# Reshaping a minibinder against the xylose reductase xyl1

The surface this binder covers runs across a helix, a neighboring strand and nearby loops, and it mixes hydrophobic side chains with polar ones. It belongs to the NAD(P)H-dependent D-xylose reductase xyl1 from Sordariomycetes.

Target sequence: MNGQGTVKPANVPIRETWEALEEVVEQGIAKSIGVSNFQAQSLYDVQRYARRPISSLQIEHHPYLVQPDLIAMAQENDIAVTAYSSFGPQSFKELPGIFSKRAHGAEPLLESSLIKGVAGKYGKTPAQVLLRWATQRNIVVVPKSNNPSRLAQNLDVVSFDLSQEEIGSISALDRGLRFNDPGFYLPNFPLRIFA

Starting binder, 84 residues: GLIRIAIYRDEDGELSVASVEDGEFDFPGVDPASIRPVISLDRDEGTLWFQLNPDVEFTREIHKKAVQVLRDLIKELKAEDDDN

Folding the sequences together gives this model.
């Protein structure tokens, strides 16, 4: 029953899509190309044949899923990193039940005593601390899903500095917990794109 | 403006492709949760985004359709520039 009741991998190499995007840039319609949800191997693969640089990488990034080696690889190669779902479980709790199950099983980052303690020290909210943790490490943040602007809005997240010890403590919450993983919430999904 | 090209499932459950400029994907009979952006063009920044969508079946034919929609859109944008 191929292709009728089971999710199938795409038979289009990343290279074919990438080359089409390069045509858009070559025609002067776009200046740069970013990618979303790529892992390091895919970034290295694209770099082997790309005529245009990968300008940016957008990934899930929050204290439960820090991805430090991926971020280091990207930033060392002049690939800007943009974080989505900066509040971890909170960003996924409003989705339908099967898609949000993992988020409901995790302690909310906004309620974390560590995060709240840091927030209290600076007179800020837990949300501001989570966003500052990212921006202080040169990671761009995206406003919550109901704001499509590429700029962080509604929160003052550059008026205070976390200490390196505080950044380290927040990063130590890392447990590799990815909420945007279709292999967890979609039956018959054969792709393990985050392995 | 922001132009977005997305894959979605139509009323018959078939995968299809559409584009939108500065708006919402609002198609009669389409479940909004099934809509998946794959390519975006931010015309103000000049940034083109390619999004890997792990929760959508992405066949060769749908990919070709998405790229073709992008190519057709580019032709229209260039024609607007040539009109002075």
């Amino acid at each position: 029953m191929n292709g009728q009741g089971t999710v199938k991998p795409a038979n289009v190499p990343i290279r074919e899509t990438w080359e089409a995007l390069e045509e858009v840039v070559e025609q002067g319609i776009a200046k740069s190309i970013g990618v979303s949800n790529f892992q390091a191997q895919s970034l290295y693969d694209v770099q082997r044949y790309a005529r245009r640089p990968i300008s940016s990488l957008q990934i899930e990034h929050h204290p439960y899923l820090v991805q430090p080696d991926l971020i280091a690889m990207a930033q060392e190669n002049d690939i800007a990193v943009t974080a989505y779902s900066s509040f971890g479980p909170q960003s996924f709790k409003e989705l339908p039940g099967i898609f949000s199950k993992r988020a409901h099983g995790a302690e909310p980052l906004l309620e974390s005593s560590l995060i709240k303690g840091v927030a209290g020290k600076y007179g800020k909210t837990p949300a501001q601390v989570l966003l500052r943790w990212a921006t202080q490490r040169n990671i761009v943040v995206v406003p919550k899903s109901n704001n499509p602007s590429r700029l962080a809005q509604n929160l003052d997240v550059v008026s205070f500095d976390l200490s390196q010890e505080e950044i380290g403590s927040i990063s130590a919450l890392d447990r590799g917990l990815r909420f945007n993983d279709p292999g967890f919430y979609l039956p018959n999904f054969p792709l393990r794109i985050f392995a | 403006g922001l132009i977005r090209i997305a894959i979605y499932r139509d009323e018959d459950g078939e995968l299809s492709v559409a584009s939108v400029e500065d708006g919402e994907f609002d198609f009669p009979g389409v479940d909004p949760a099934s809509i998946r952006p794959v390519i975006s063009l931010d015309r103000d920044e000049g940034t083109l985004w390619f999004q890997l969508n792990p929760d959508v079946e992405f066949t060769r034919e749908i990919h070709k359709k998405a790229v073709q929609v992008l190519r057709d859109l580019i032709k229209e944008l260039k024609a607007e520039d040539d009109d002075n």

All structures and binding outcomes here come from computation, and none is measured. Each design makes one swap in the current lead, the best binder so far, and is compared with it. The starting binder is the first lead. Its placement on the target is uncertain, so its contacts cannot be assigned.

## 1. F50I

What happens when Phe50, in the binder's fourth strand, becomes a branched isoleucine? The swap is predicted to be harmful and is dropped. Placement stays uncertain, so no contact explains the loss.

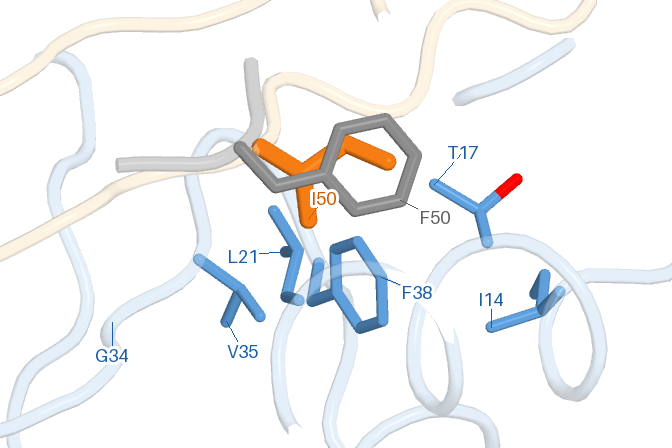
F50I, with the old side chain in gray, the new one in orange and target residues, including Thr17, Leu21 and Phe38, in blue. Here and below, any dashes link polar atoms that lie close in one sampled model; some don't hold up in repeat predictions, and the text doesn't count them.

## 2. D42G

How does the binder's third strand respond to glycine in place of Asp42? This design comes out behind in the prediction, still without a reliable placement. Glycine's flexibility may loosen the strand.

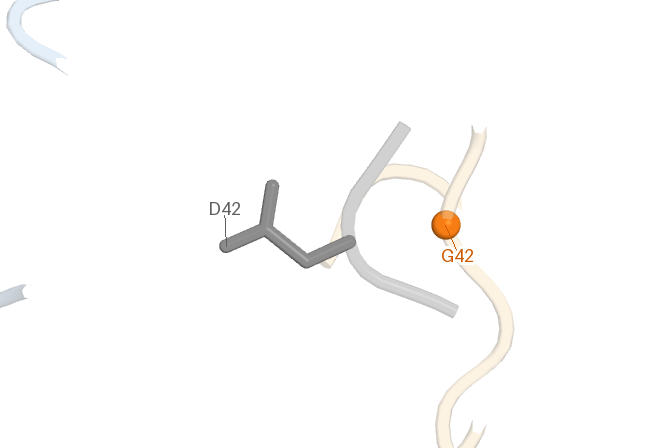
D42G, with the old binder overlaid on the new pose and no target residue near enough to draw.

## 3. L48F

What does an aromatic ring do in place of Leu48, in the binder's fourth strand? Phenylalanine is expected to reduce affinity, and leucine stays. The ring is bulkier and more rigid, but without a dependable pose a poor fit is only a guess.

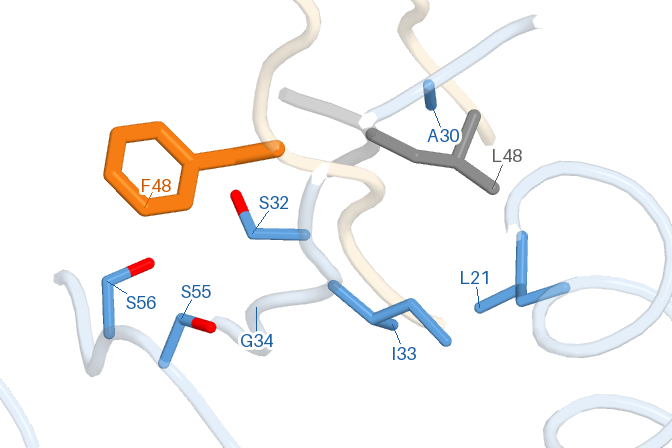
L48F near target Leu21, Ala30, Ser32 and Ile33.

## 4. L48Y

How does tyrosine, a ring with a hydroxyl, fare in place of the binder's Leu48? It is predicted to be harmful too. The pose remains unresolved, and nothing shows the hydroxyl finding a partner.

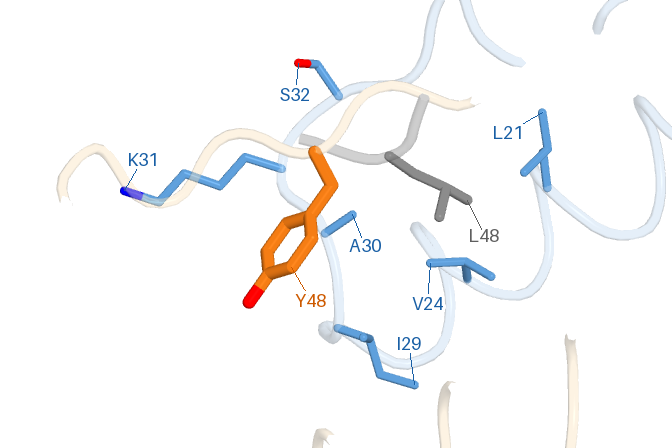
L48Y near target Leu21, Val24 and Ile29.

## 5. W49Y

What follows when Trp49, next along the binder strand, shrinks to tyrosine? The swap is predicted to be harmless but brings no gain, so tryptophan stays. Both are aromatic, although the uncertain placement leaves open whether they do the same job.

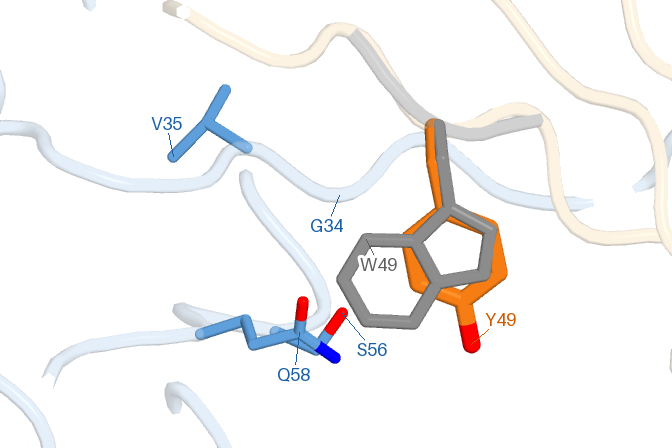
W49Y near target Gly34, Val35, Ser56 and Gln58.

## 6. L48K

What is the effect of a positive charge in place of the binder's Leu48? Lysine comes out behind in the prediction and is discarded. No trustworthy contacts emerge, though a charge would be costly if this position is buried.

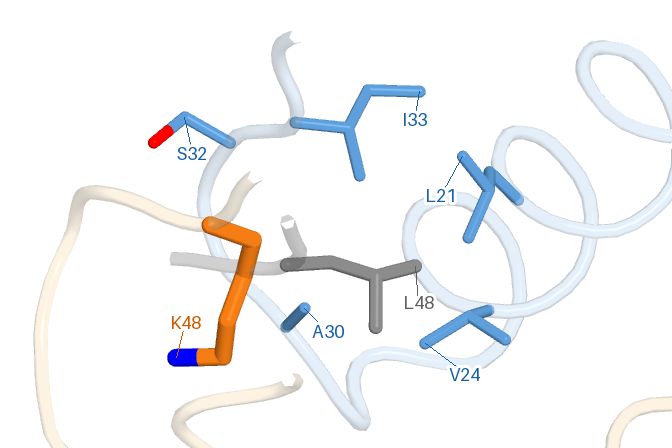
L48K near target Leu21, Val24 and Ile33.

## 7. L48Q

How does the polar but uncharged glutamine compare with the binder's Leu48? It is expected to reduce affinity, again with no settled pose. Since aromatic, charged and polar replacements all trail leucine, the position probably prefers a medium-sized aliphatic side chain.

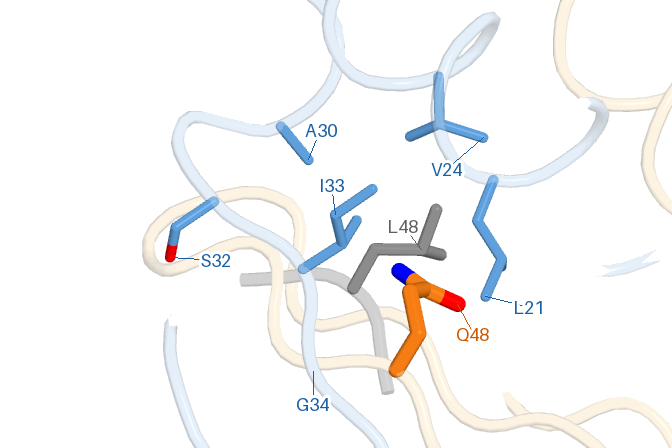
L48Q near target Leu21, Val24 and Ser32.

## 8. E57I

What happens when Glu57, in a binder loop, becomes a hydrophobic isoleucine? Predicted binding is essentially unchanged, and the starting binder remains the current lead. Ile57 rests against target Ala10, but that small contact apparently brings no net benefit.

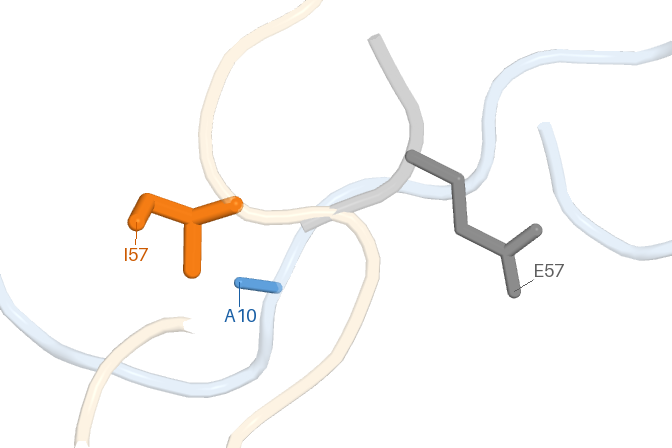
E57I beside target Ala10, with the old binder overlaid on the new pose.

## 9. F25P

What does proline do in place of Phe25, in another binder loop? The swap is expected to enhance affinity greatly, and this design becomes the current lead. The binder now takes a defined position, yet Pro25 makes no consistent contact with the target. The effect is probably indirect: proline may restrain the loop, or losing phenylalanine may remove a competing sticky patch.

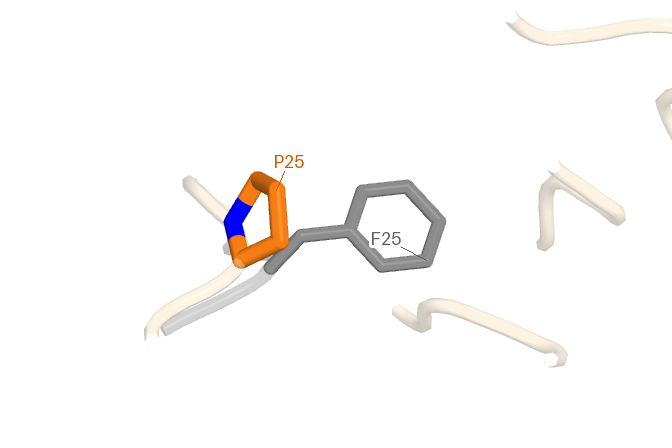
F25P, with no target residue near enough to draw.

## 10. V67A

Val67, in the binder's helix, sits against target Ala20; what happens when it is trimmed to alanine? The design comes out far behind in the prediction, and valine stays. Its placement becomes uncertain again. Facing a residue as small as Ala20, the binder probably has to supply the bulk that fills the gap.

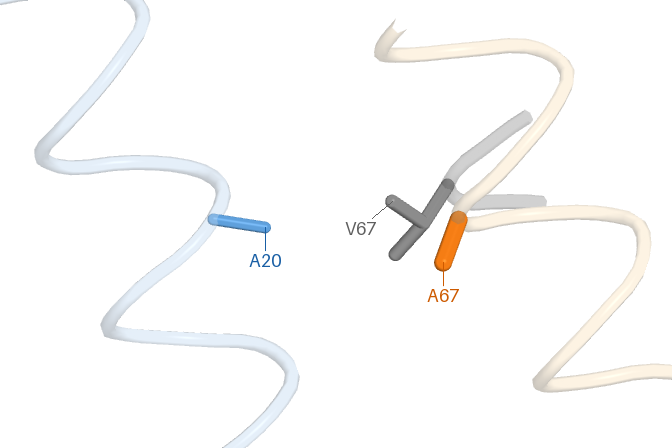
V67A beside target Ala20.

## 11. V56F

The binder's loop residue Val56 grazes target Leu191; how does a larger phenylalanine fare there? It is predicted to be very harmful and is dropped. No reliable pose survives, so the cause is unclear, though the ring may crowd the loop.

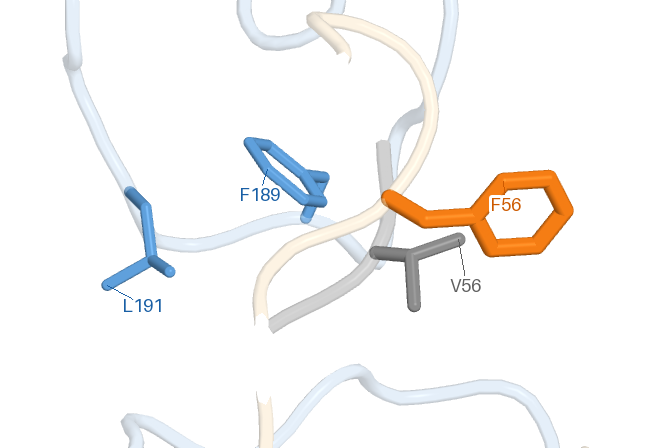
V56F near target Phe189 and Leu191.

## 12. R60Y

Arg60, in the binder's helix, brushes target Ala10 through Pro13 and also Glu16; what changes with tyrosine? The swap is expected to reduce affinity sharply, so arginine stays. Tyr60 skims the same stretch except Ala10, and binder Gln51 loses its contact with target Ser36. Removing a positive charge near the acidic Glu16 may contribute, but these light contacts hardly explain so large a drop.

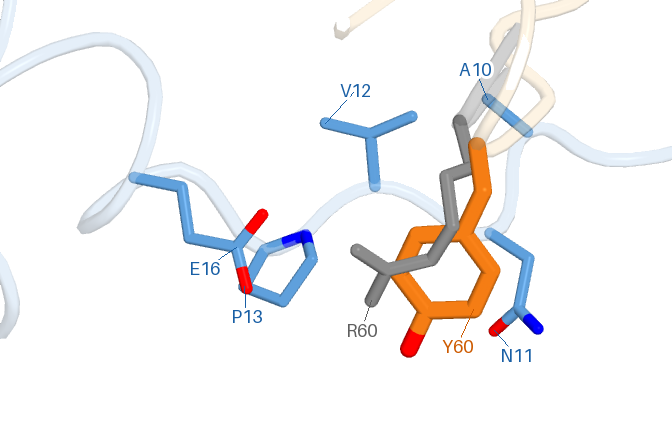
R60Y near target Asn11, Val12, Pro13 and Glu16.

## 13. F58Y

Phe58, in a binder loop, lightly touches target Val12 and Thr17; what does adding a hydroxyl do? Tyrosine is predicted to be helpful and joins Pro25 in the current lead. Tyr58 forms a hydrogen bond with Thr17. The gain likely comes from keeping the ring while giving the threonine a polar partner.

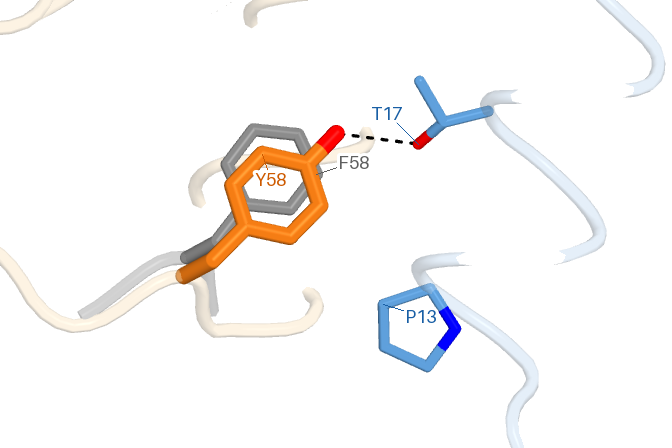
F58Y near target Pro13 and Thr17.

## 14. P54M

The binder's loop residue Pro54 nestles against target Pro182, Ile193 and Phe194; what follows from a flexible methionine? This design falls far behind in the prediction, and proline stays. Met54 only grazes target Asn37, Asn180 and Pro182. Binder Leu52 loses its backbone hydrogen bond to Asn37, and binder Glu57 leaves target Leu191. A new hydrogen bond from binder Arg60 to the backbone of target Asn11 does not compensate. Proline's rigid ring probably holds this loop in shape.

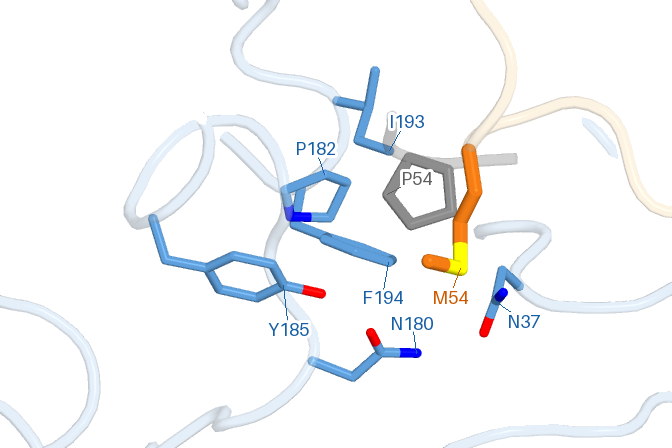
P54M near target Asn37, Pro182, Ile193 and Phe194.

## 15. F50L

Binder Phe50 now lies against target Ile14, Thr17, Leu21 and Phe38, with backbone hydrogen bonds to Gly34 and Ser36; how does leucine compare? The design comes out ahead in the prediction and becomes the current lead. Leu50 keeps all these contacts except Ile14, and the pose shifts. Binder Pro54 trades target Pro182 and Ile193 for Asn37. Binder Val67 gains target Glu16, and binder Leu70 reaches target Leu21 as binder Ile39 leaves it.

The smaller side chain may let the binder's helix settle more snugly. Size alone is unlikely to be the whole reason, since isoleucine is unfavorable in design 1, although it branches differently and is tried in a binder lacking Pro25 and Tyr58.

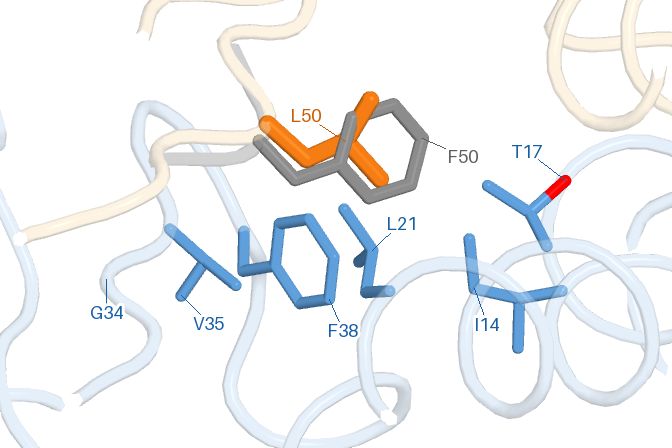
F50L near target Ile14, Thr17, Leu21 and Phe38.

## The resulting binder

The best design overall is F25P+F58Y+F50L. It comes out far ahead of the start in the prediction, with a confidently modelled interface.

Final sequence: GLIRIAIYRDEDGELSVASVEDGEPDFPGVDPASIRPVISLDRDEGTLWLQLNPDVEYTREIHKKAVQVLRDLIKELKAEDDDN

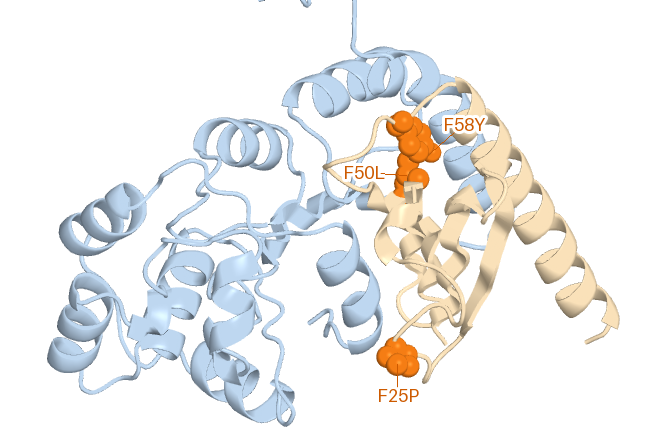
The whole final complex, with the target in pale blue, the binder in pale orange and the changed side chains as orange spheres.

## What this target wants

The predictions favor a binder strand paired with the target's strand. Backbone hydrogen bonds join binder Gly46, Leu48, Leu50 and Leu52 to the target stretch from Lys31 to Asn37. Leucine suits positions 48 and 50, which between them cover target Thr17, Leu21, Val24 and Phe38. Position 49 holds an aromatic ring against target Gly34, Val35, Ser56 and Gln58.

They also favor a hydrophobic helix face, with binder Val67, Leu70, Ile74 and Leu77 lying along the target from Glu16 to Ile29. Polar links complete the modelled interface, though these positions are never varied: binder His63 hydrogen-bonds to target Thr17, and binder Asp55 and Arg71 form salt bridges with target Arg102 and Glu23, respectively.

In the binder's loops, the predictions prefer proline at 25 and 54 and tyrosine at 58, which in the final pose rests against target Ile14. They argue against glycine at 42, aromatic or polar side chains at 48, methionine at 54, phenylalanine at 56, tyrosine at 60 and trimming Val67 to alanine.